The target is DNA damage-inducible protein I from Pseudomonadota.

Target sequence: MRVEITVAKTQTLPPGALDALAEELTRRLNEHFPDDEAHVSVRYASANNLTVMGKGKEAREQVSHILQETWESADDWFPQ

Starting nanobody, numbered sequentially along the chain: DVQLVESGGGLVQAGGSLRLSCAASGFTSNNNPMYWGRQAPGKGREWVSGIRYDGSVTAYASSVKGRFTISRDNAKNTLYLQMNNLKPEDTALYYCARPGKLDMDDPDSRVIHWGQGTQVTVSS

Backbone model:
């Protein structure tokens, strides 16, 4: 499963945040989808976007919820 | 409605000190890091300092390490930045920030909430 996330360039995040998000989201997705290794990319672009490849639409909704939960629990993984 | 309001800025001579405050309100969760950033005239915004939700871990940009101290009072929902030995290059609009919602299906999603800022001016 490949997951590509872009964050709008207008939203300045702390140093290392994109890499830390990619690592933590990879860990959580591997737990949720144990039969399909996750490859997560997070980068800046012109807009926020989530693309999930190698799974159906229902997986994208699940990934979106996991992403939101990950971000809202940022103290568990965010660079310090 | 979510709000971050900075205060405590002002004009100070080089070598002086200021303490900034940031009052947070309207957030549904306080188990989140908080940050200070700043923007000097004609420059991009830079990250200054961060603190874990419980205060157990702090981090600083190299340009301010040893001079600035971040802290928080969760009972008051307030973030602080103690700035000592101020230099003219510290002149900037100082912002507090915290993570918001990261919802990629919502075009209005704000992944980081920033305050309006408080001006710090350090005279030489």

All structures and binding effects described here are computed, and only experiments could confirm them.

What happens when the binder's CDR3 receives the edit V111F?

Prediction: Predicted affinity rises sharply. Valine already touches target Q11 and W71 and hydrogen-bonds to both through its backbone. Phenylalanine keeps all of this and also reaches target V7, L13 and N48, while binder R52 gains a contact with target D75. The larger ring probably fills a partly hydrophobic hollow that valine leaves underfilled. This candidate becomes the parent, the design on which further edits are made.

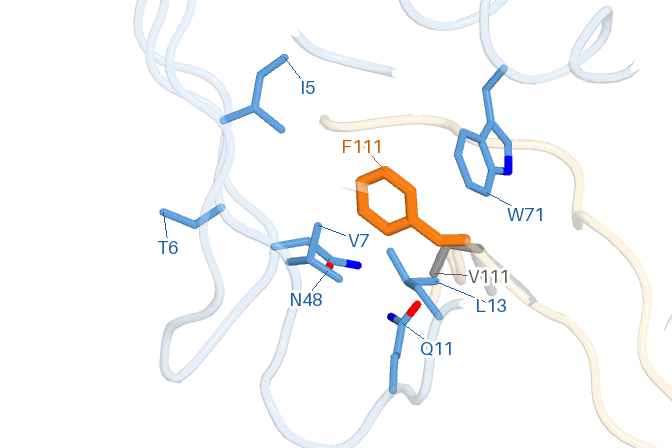
V111F among target V7, Q11, L13, N48 and W71, with the old side chain in gray, the new one in orange and target residues in blue. Here and below, any dashes link polar atoms that lie close in one sampled model; the text follows the consensus of the predictions, so the two can differ.

How does F111L, a branched aliphatic side chain at the same position, compare?

Prediction: It is inferior by the score. Leucine retains the backbone hydrogen bonds and the packing with target V7, Q11 and W71, but loses target L13 and N48. Binder R52 also leaves target D75. Hydrophobic character alone seems insufficient here, and the reach and flat shape of the ring likely matter too. The parent keeps F111.

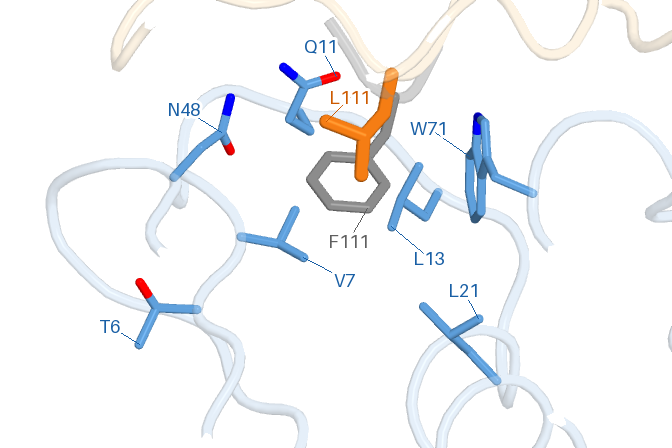
F111L beside target V7, Q11, L13, N48 and W71.

What follows from pairing Y35M in CDR1 with L102Y in CDR3?

Prediction: Predicted binding is greatly reduced. In the parent, Y35 lies against target P14 and F78, and L102 against the helix bearing target L67 and W71. The candidate cannot be placed reliably on the target, so there are no new contacts to read. Removing one ring may empty a patch, and adding another may crowd the helix, but the two effects cannot be separated. Both edits are dropped.

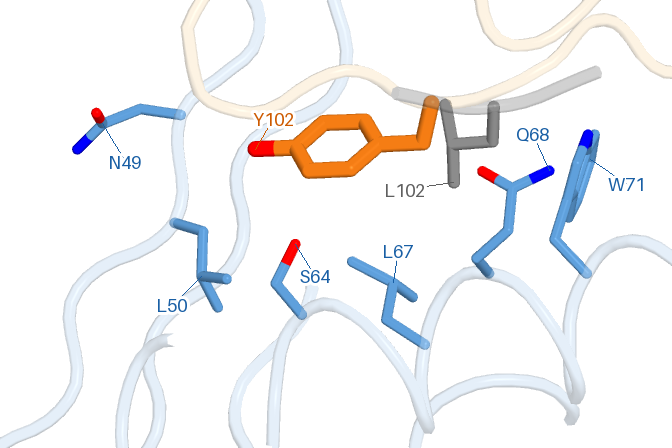
L102Y near target L50, L67, Q68 and W71.

What does a single added methyl group, G100A in CDR3, do?

Prediction: The edit is computed to be favorable. Glycine only grazes target W71, and alanine only grazes W71 and E72, so the contacts do little to explain the gain. Alanine allows fewer backbone conformations than glycine and may help hold the loop in a useful shape. G100A is carried forward.

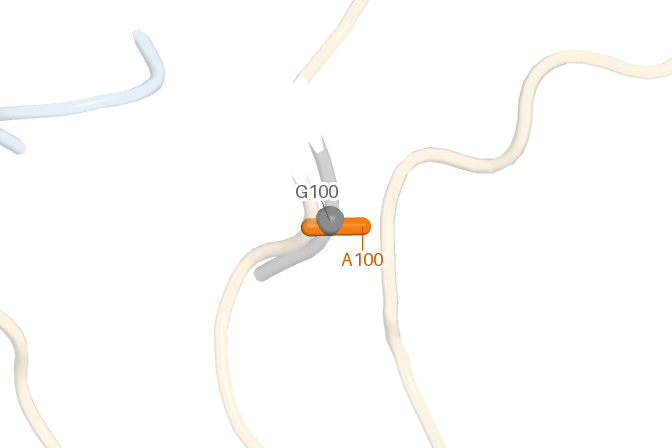
G100A, with no target residue near enough to be drawn.

Suppose CDR3 takes on a negative charge through L102D: what then?

Prediction: Predicted affinity falls steeply. Leucine rests on target L67 and W71, whereas the aspartate candidate has no dependable modelled placement. Burying a carboxylate against nonpolar side chains costs it its surrounding water and offers little in return, a plausible reason for the loss. L102 stays.

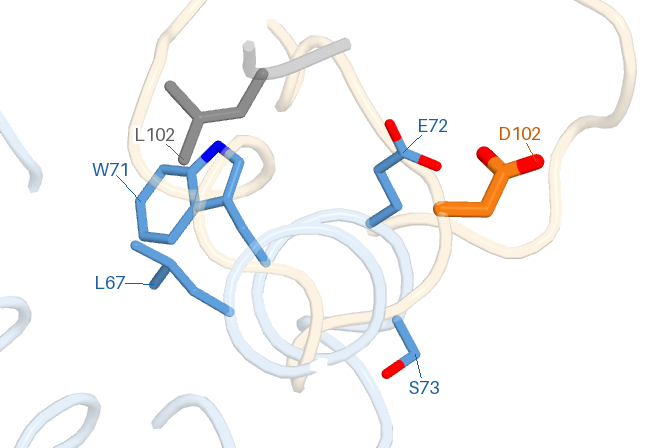
L102D laid onto the parent's pose, with target L67, W71, E72 and S73.

How does the neighboring CDR3 position respond to K101T?

Prediction: Predicted binding is reduced. Lysine makes only glancing contact with target Q68 and E72, while threonine packs against E72 and hydrogen-bonds to it. Elsewhere, however, binder Y35 loses target F78 and binder V57 loses target Q80. Those losses, or the removal of a positive charge near an acidic stretch of the target, may outweigh the new bond. The parent keeps its lysine.

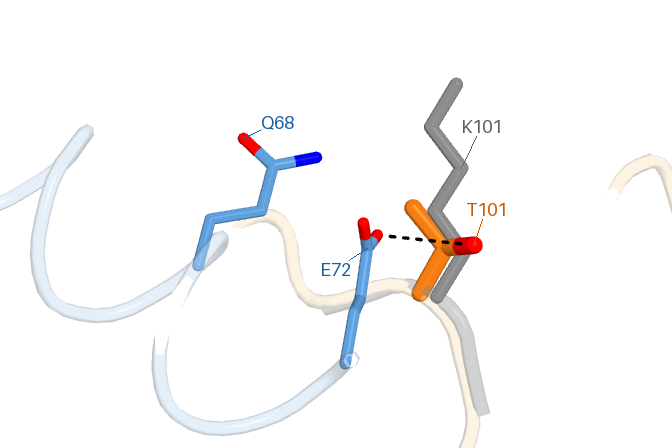
K101T next to target Q68 and E72.

What comes of V57E in CDR2 together with I112Y in CDR3?

Prediction: This candidate is far inferior by the score. Position 57 trades target Q80 for P79, and tyrosine at 112 extends from target L13 to P14 and W71. Binder R45 and R52 gain contacts too. Yet framework W47 loses its packing with target T12 and its hydrogen bond to the L13 backbone, and binder Y35 loses target F78. The new contacts may come at the price of a better fit elsewhere, though neither edit can be singled out. Neither is kept.

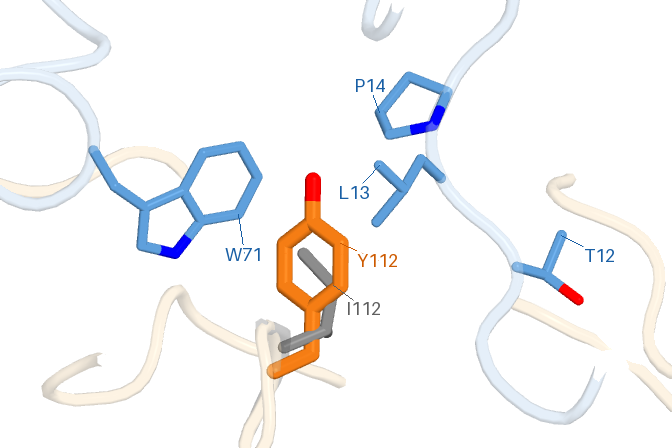
I112Y with target T12, L13, P14 and W71.

What if CDR1 gives up a proline through P33L while CDR3 acquires one through R110P?

Prediction: Predicted binding is improved. P33 touches target A74; leucine keeps that contact, adds target F78 and forms a backbone hydrogen bond to D75. Position 110 stays peripheral, brushing target Q11 and now N48. Binder N32 gains hydrogen bonds to the backbone of target E72 and D75. Binder Y35 exchanges packing with target F78 for a bond to the T12 backbone, while binder W47 loses its T12 packing and L13 hydrogen bond. A better seated CDR1 or a stiffer CDR3 could be responsible, and both edits enter the parent.

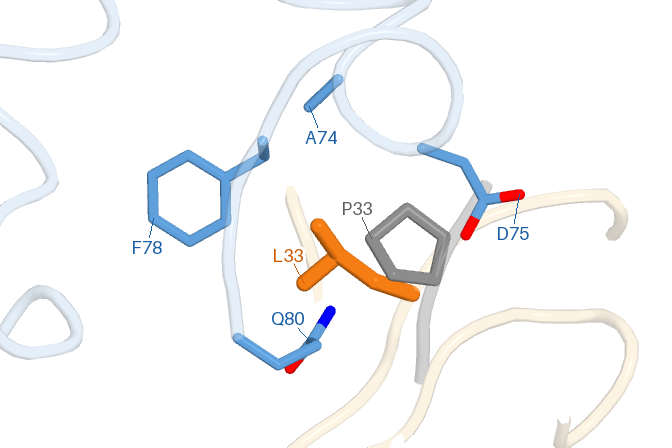
P33L alongside target A74, D75, F78 and Q80.

How do Y53H in CDR2 and S109G in CDR3 fare together?

Prediction: Predicted affinity falls. Histidine keeps the backbone hydrogen bond to target D75 and adds packing and a side-chain bond there. Glycine keeps the backbone bond to target N48 and adds one to Q11. Among other shifts, binder L102 and M104 lose target Q68, and binder Y35 loses its bond to target T12. Extra hydrogen bonds need not pay when they replace bonds to water, and glycine may loosen the loop, but the cause is unresolved. The parent stands.

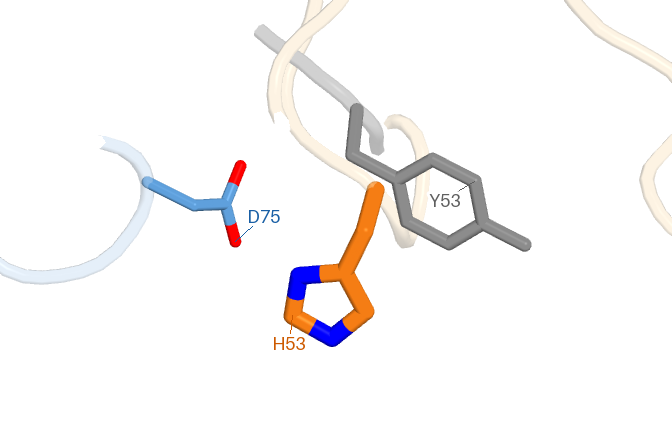
Y53H beside target D75.

What is the effect of two small polar edits, N32S in CDR1 and S56T in CDR2?

Prediction: The pair is computed to be unfavorable. Asparagine hydrogen-bonds to the backbone of target E72 and D75, whereas the shorter serine scarcely reaches D75. Position 56 has no lasting contact in either form. Binder R52 gains a bond to the backbone of target F78, but binder L102 and M104 lose target Q68. The contacts point toward N32S, although this pair alone cannot establish that. The candidate is set aside.

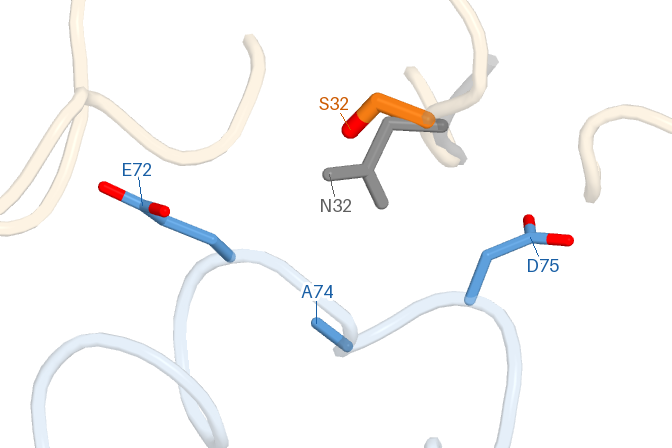
N32S near target E72, A74 and D75.

What happens when R52K exchanges one positive side chain for another in CDR2?

Prediction: Predicted binding is essentially unchanged. Arginine hydrogen-bonds to the backbone of target D75 and leans on Q80. Lysine does both and adds packing and a hydrogen bond at target F78, while binder S56 gains a bond to target Q80. Either long, positive donor appears able to serve this stretch of backbone. With no clear gain, R52 remains.

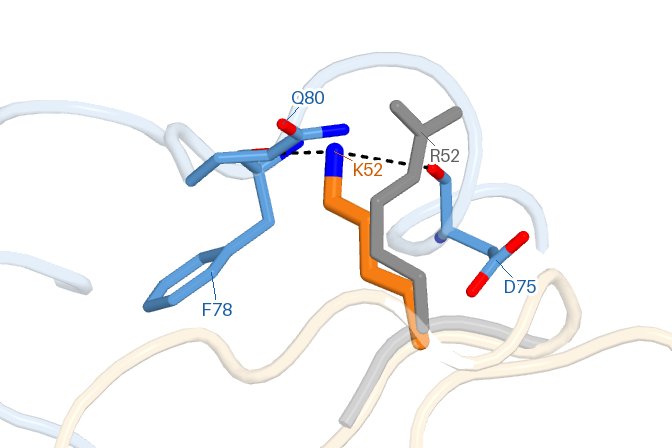
R52K with target D75, F78 and Q80.

What does N32S do on its own?

Prediction: Predicted affinity falls. Serine again gives up the hydrogen bonds to the backbone of target E72 and D75, and binder L102 and M104 again lose target Q68. New contacts from binder L33, R52 and M104 do not make up for it. N32S is thus sufficient for a loss without S56T, probably because the hydroxyl cannot span the distance that the amide does. N32 is retained.

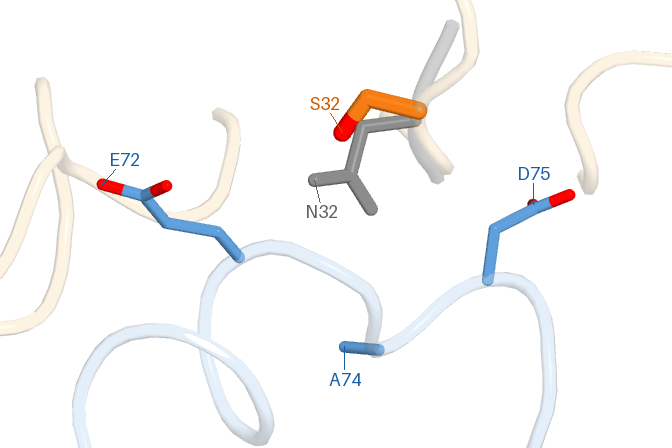
The single edit N32S, with target E72, A74 and D75.

How does a different kind of ring in CDR3, F111H, perform?

Prediction: It is computed to be strongly unfavorable. Phenylalanine sits against target V7, N48 and W71, with backbone hydrogen bonds to Q11 and W71. Histidine holds no stable contact with the target. Binder P110 now touches target V7, and the disturbance spreads to binder N32 and Y53, which lose their original hydrogen bonds. The smaller, more polar ring seems a poor match for a site that prefers nonpolar bulk. F111 stays.

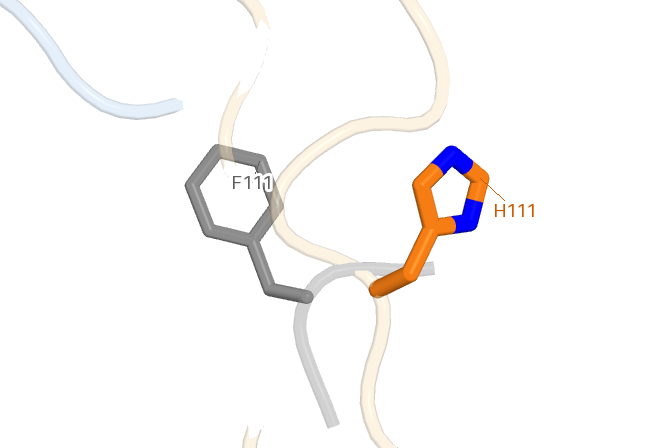
F111H, with the parent laid onto the new pose and no target residue close enough to be drawn.

What results from A59S in CDR2 combined with P110A in CDR3?

Prediction: The candidate is about level with the parent by the score. Serine makes lighter contact with target Q80 than alanine does, and position 110 still only skims target Q11 and N48. CDR1 rearranges: binder N32 and L33 lose their hydrogen bonds, while N30 and N31 form new ones to target D75 and W71, respectively. These exchanges may roughly cancel. Neither edit is adopted.

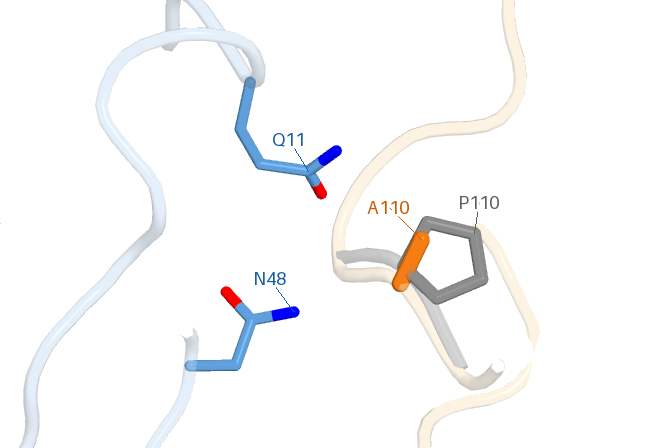
P110A near target Q11 and N48.

What about L102N, which puts a neutral amide in CDR3?

Prediction: Predicted binding is greatly reduced. Leucine packs against target L67, Q68 and W71. Asparagine loses all that packing and makes only a backbone hydrogen bond to Q68, a bond that binder M104 loses. Since aspartate and asparagine both do poorly here, charge is unlikely to be the whole explanation; the shared problem appears to be the loss of nonpolar surface. The parent keeps leucine.

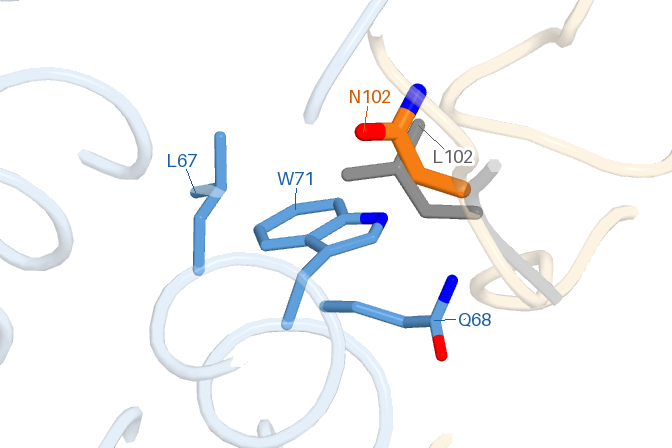
L102N facing target L67, Q68 and W71.

Farther along CDR3, what does M104F bring?

Prediction: The edit is inferior by the score. Methionine lies along target N49, L50 and L67 and has a backbone hydrogen bond to Q68. Phenylalanine preserves the packing and adds target N48, but the hydrogen bond disappears, as does the contact between binder L102 and target Q68. A flexible chain may follow this surface better than a rigid ring. M104 is kept.

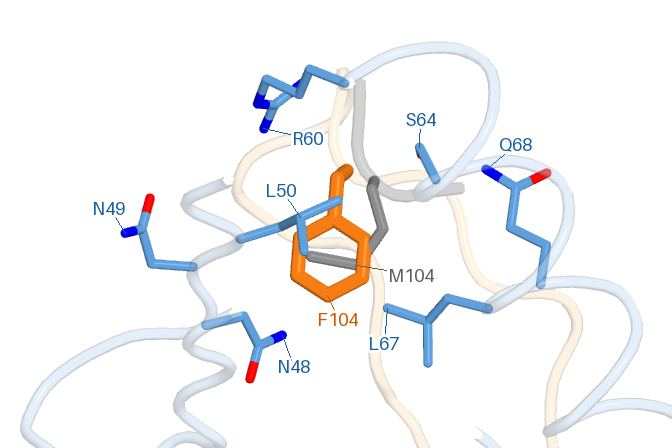
M104F among target N48, N49, L50, L67 and Q68.

Where do Y53A in CDR2 and L102H in CDR3 take the design?

Prediction: Predicted affinity falls by a large margin. Alanine at 53 retains the backbone hydrogen bond to target D75. Histidine at 102 leaves target L67, Q68 and W71 for N48, and binder M104 loses its bond to target Q68. The other polar replacements at 102 make L102H the likelier cause, but a cost from Y53A cannot be excluded. Both edits are discarded.

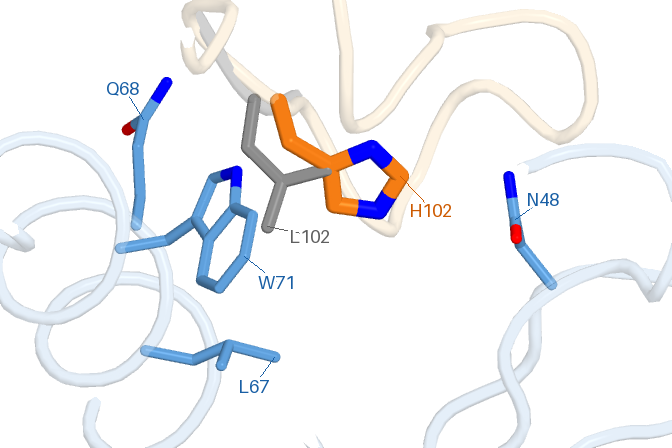
L102H with target N48, L67, Q68 and W71.

What happens when R52K in CDR2 and F111L in CDR3 are made together?

Prediction: The combination is far inferior by the score. Lysine shifts the hydrogen bond from the backbone of target D75 to that of F78, and packs against D75 instead of Q80. Leucine keeps its backbone bonds and touches target V7, Q11, L13 and W71, but loses N48. Binder M104 and I112 lose backbone bonds to target Q68 and Q11, respectively. R52K alone is neutral and F111L is unfavorable in an earlier parent, which suggests that the missing ring matters, though the contacts do not explain the size of the drop. The parent is unchanged.

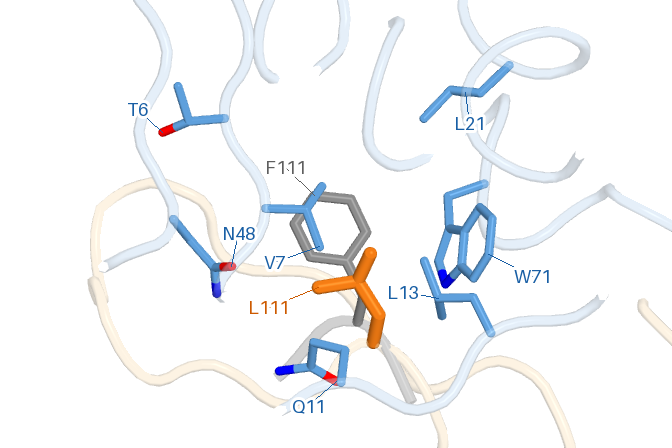
F111L surrounded by target V7, Q11, L13, L21, N48 and W71.

How does CDR2 respond to S56T together with T58L?

Prediction: Predicted affinity rises. Position 56 still has no persistent contact, but leucine at 58 reaches target Q80, where threonine has no steady partner. Binder L33 gains packing with target D75, and framework W47 gains packing and a hydrogen bond at target T12. In exchange, binder Y35 and R45 lose target T12, and binder I112 loses its bond to target Q11. The new leucine contact is a plausible source of the gain, although T58L is not tested alone. Both edits are carried forward.

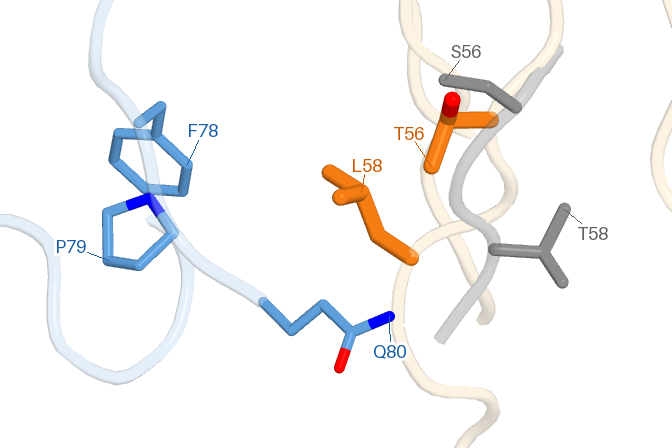
T58L and S56T, with target F78, P79 and Q80.

This last candidate is the best overall. It carries P33L, S56T, T58L, G100A, R110P and V111F, is far superior to the starting nanobody by the score, and has a confidently modelled interface.

Final sequence: DVQLVESGGGLVQAGGSLRLSCAASGFTSNNNLMYWGRQAPGKGREWVSGIRYDGTVLAYASSVKGRFTISRDNAKNTLYLQMNNLKPEDTALYYCARPAKLDMDDPDSPFIHWGQGTQVTVSS

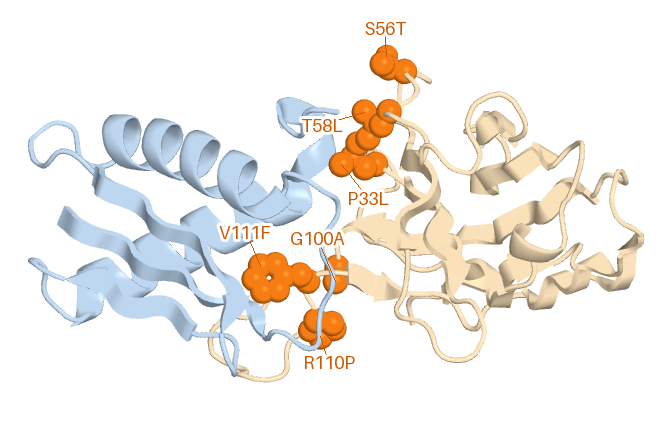
The whole final complex, with the target in pale blue, the binder in pale orange and side chains that differ from the start as orange spheres.

What, then, does this target want from a binder? The predictions favor nonpolar CDR3 side chains of particular shapes around target W71. These are phenylalanine at 111, which also reaches target V7, Q11, L13 and N48, and leucine at 102, against target L67 and W71. Nearby, methionine is preferred to phenylalanine at 104, along target N48 to L50, and alanine to glycine at 100. Binder D105 forms a salt bridge with target R60 and framework W47 covers target T12 to P15, though neither is tested by an edit.

Toward the target's C-terminus, the predictions favor donors long enough to reach its backbone: asparagine at binder position 32, and arginine or lysine at 52. Leucines at 33 and 58 add packing against target F78 and Q80, each supported only as part of a pair of edits.

The predictions argue against polar side chains at binder positions 102 and 111, smaller aliphatic ones at 111, serine at 32 and threonine at 101. They also suggest caution with binder Y35 and I112, whose replacements appear only in strongly unfavorable pairs. Several candidates gain local contacts and still lose predicted affinity, so a new contact is best judged alongside what it displaces across the rest of the interface.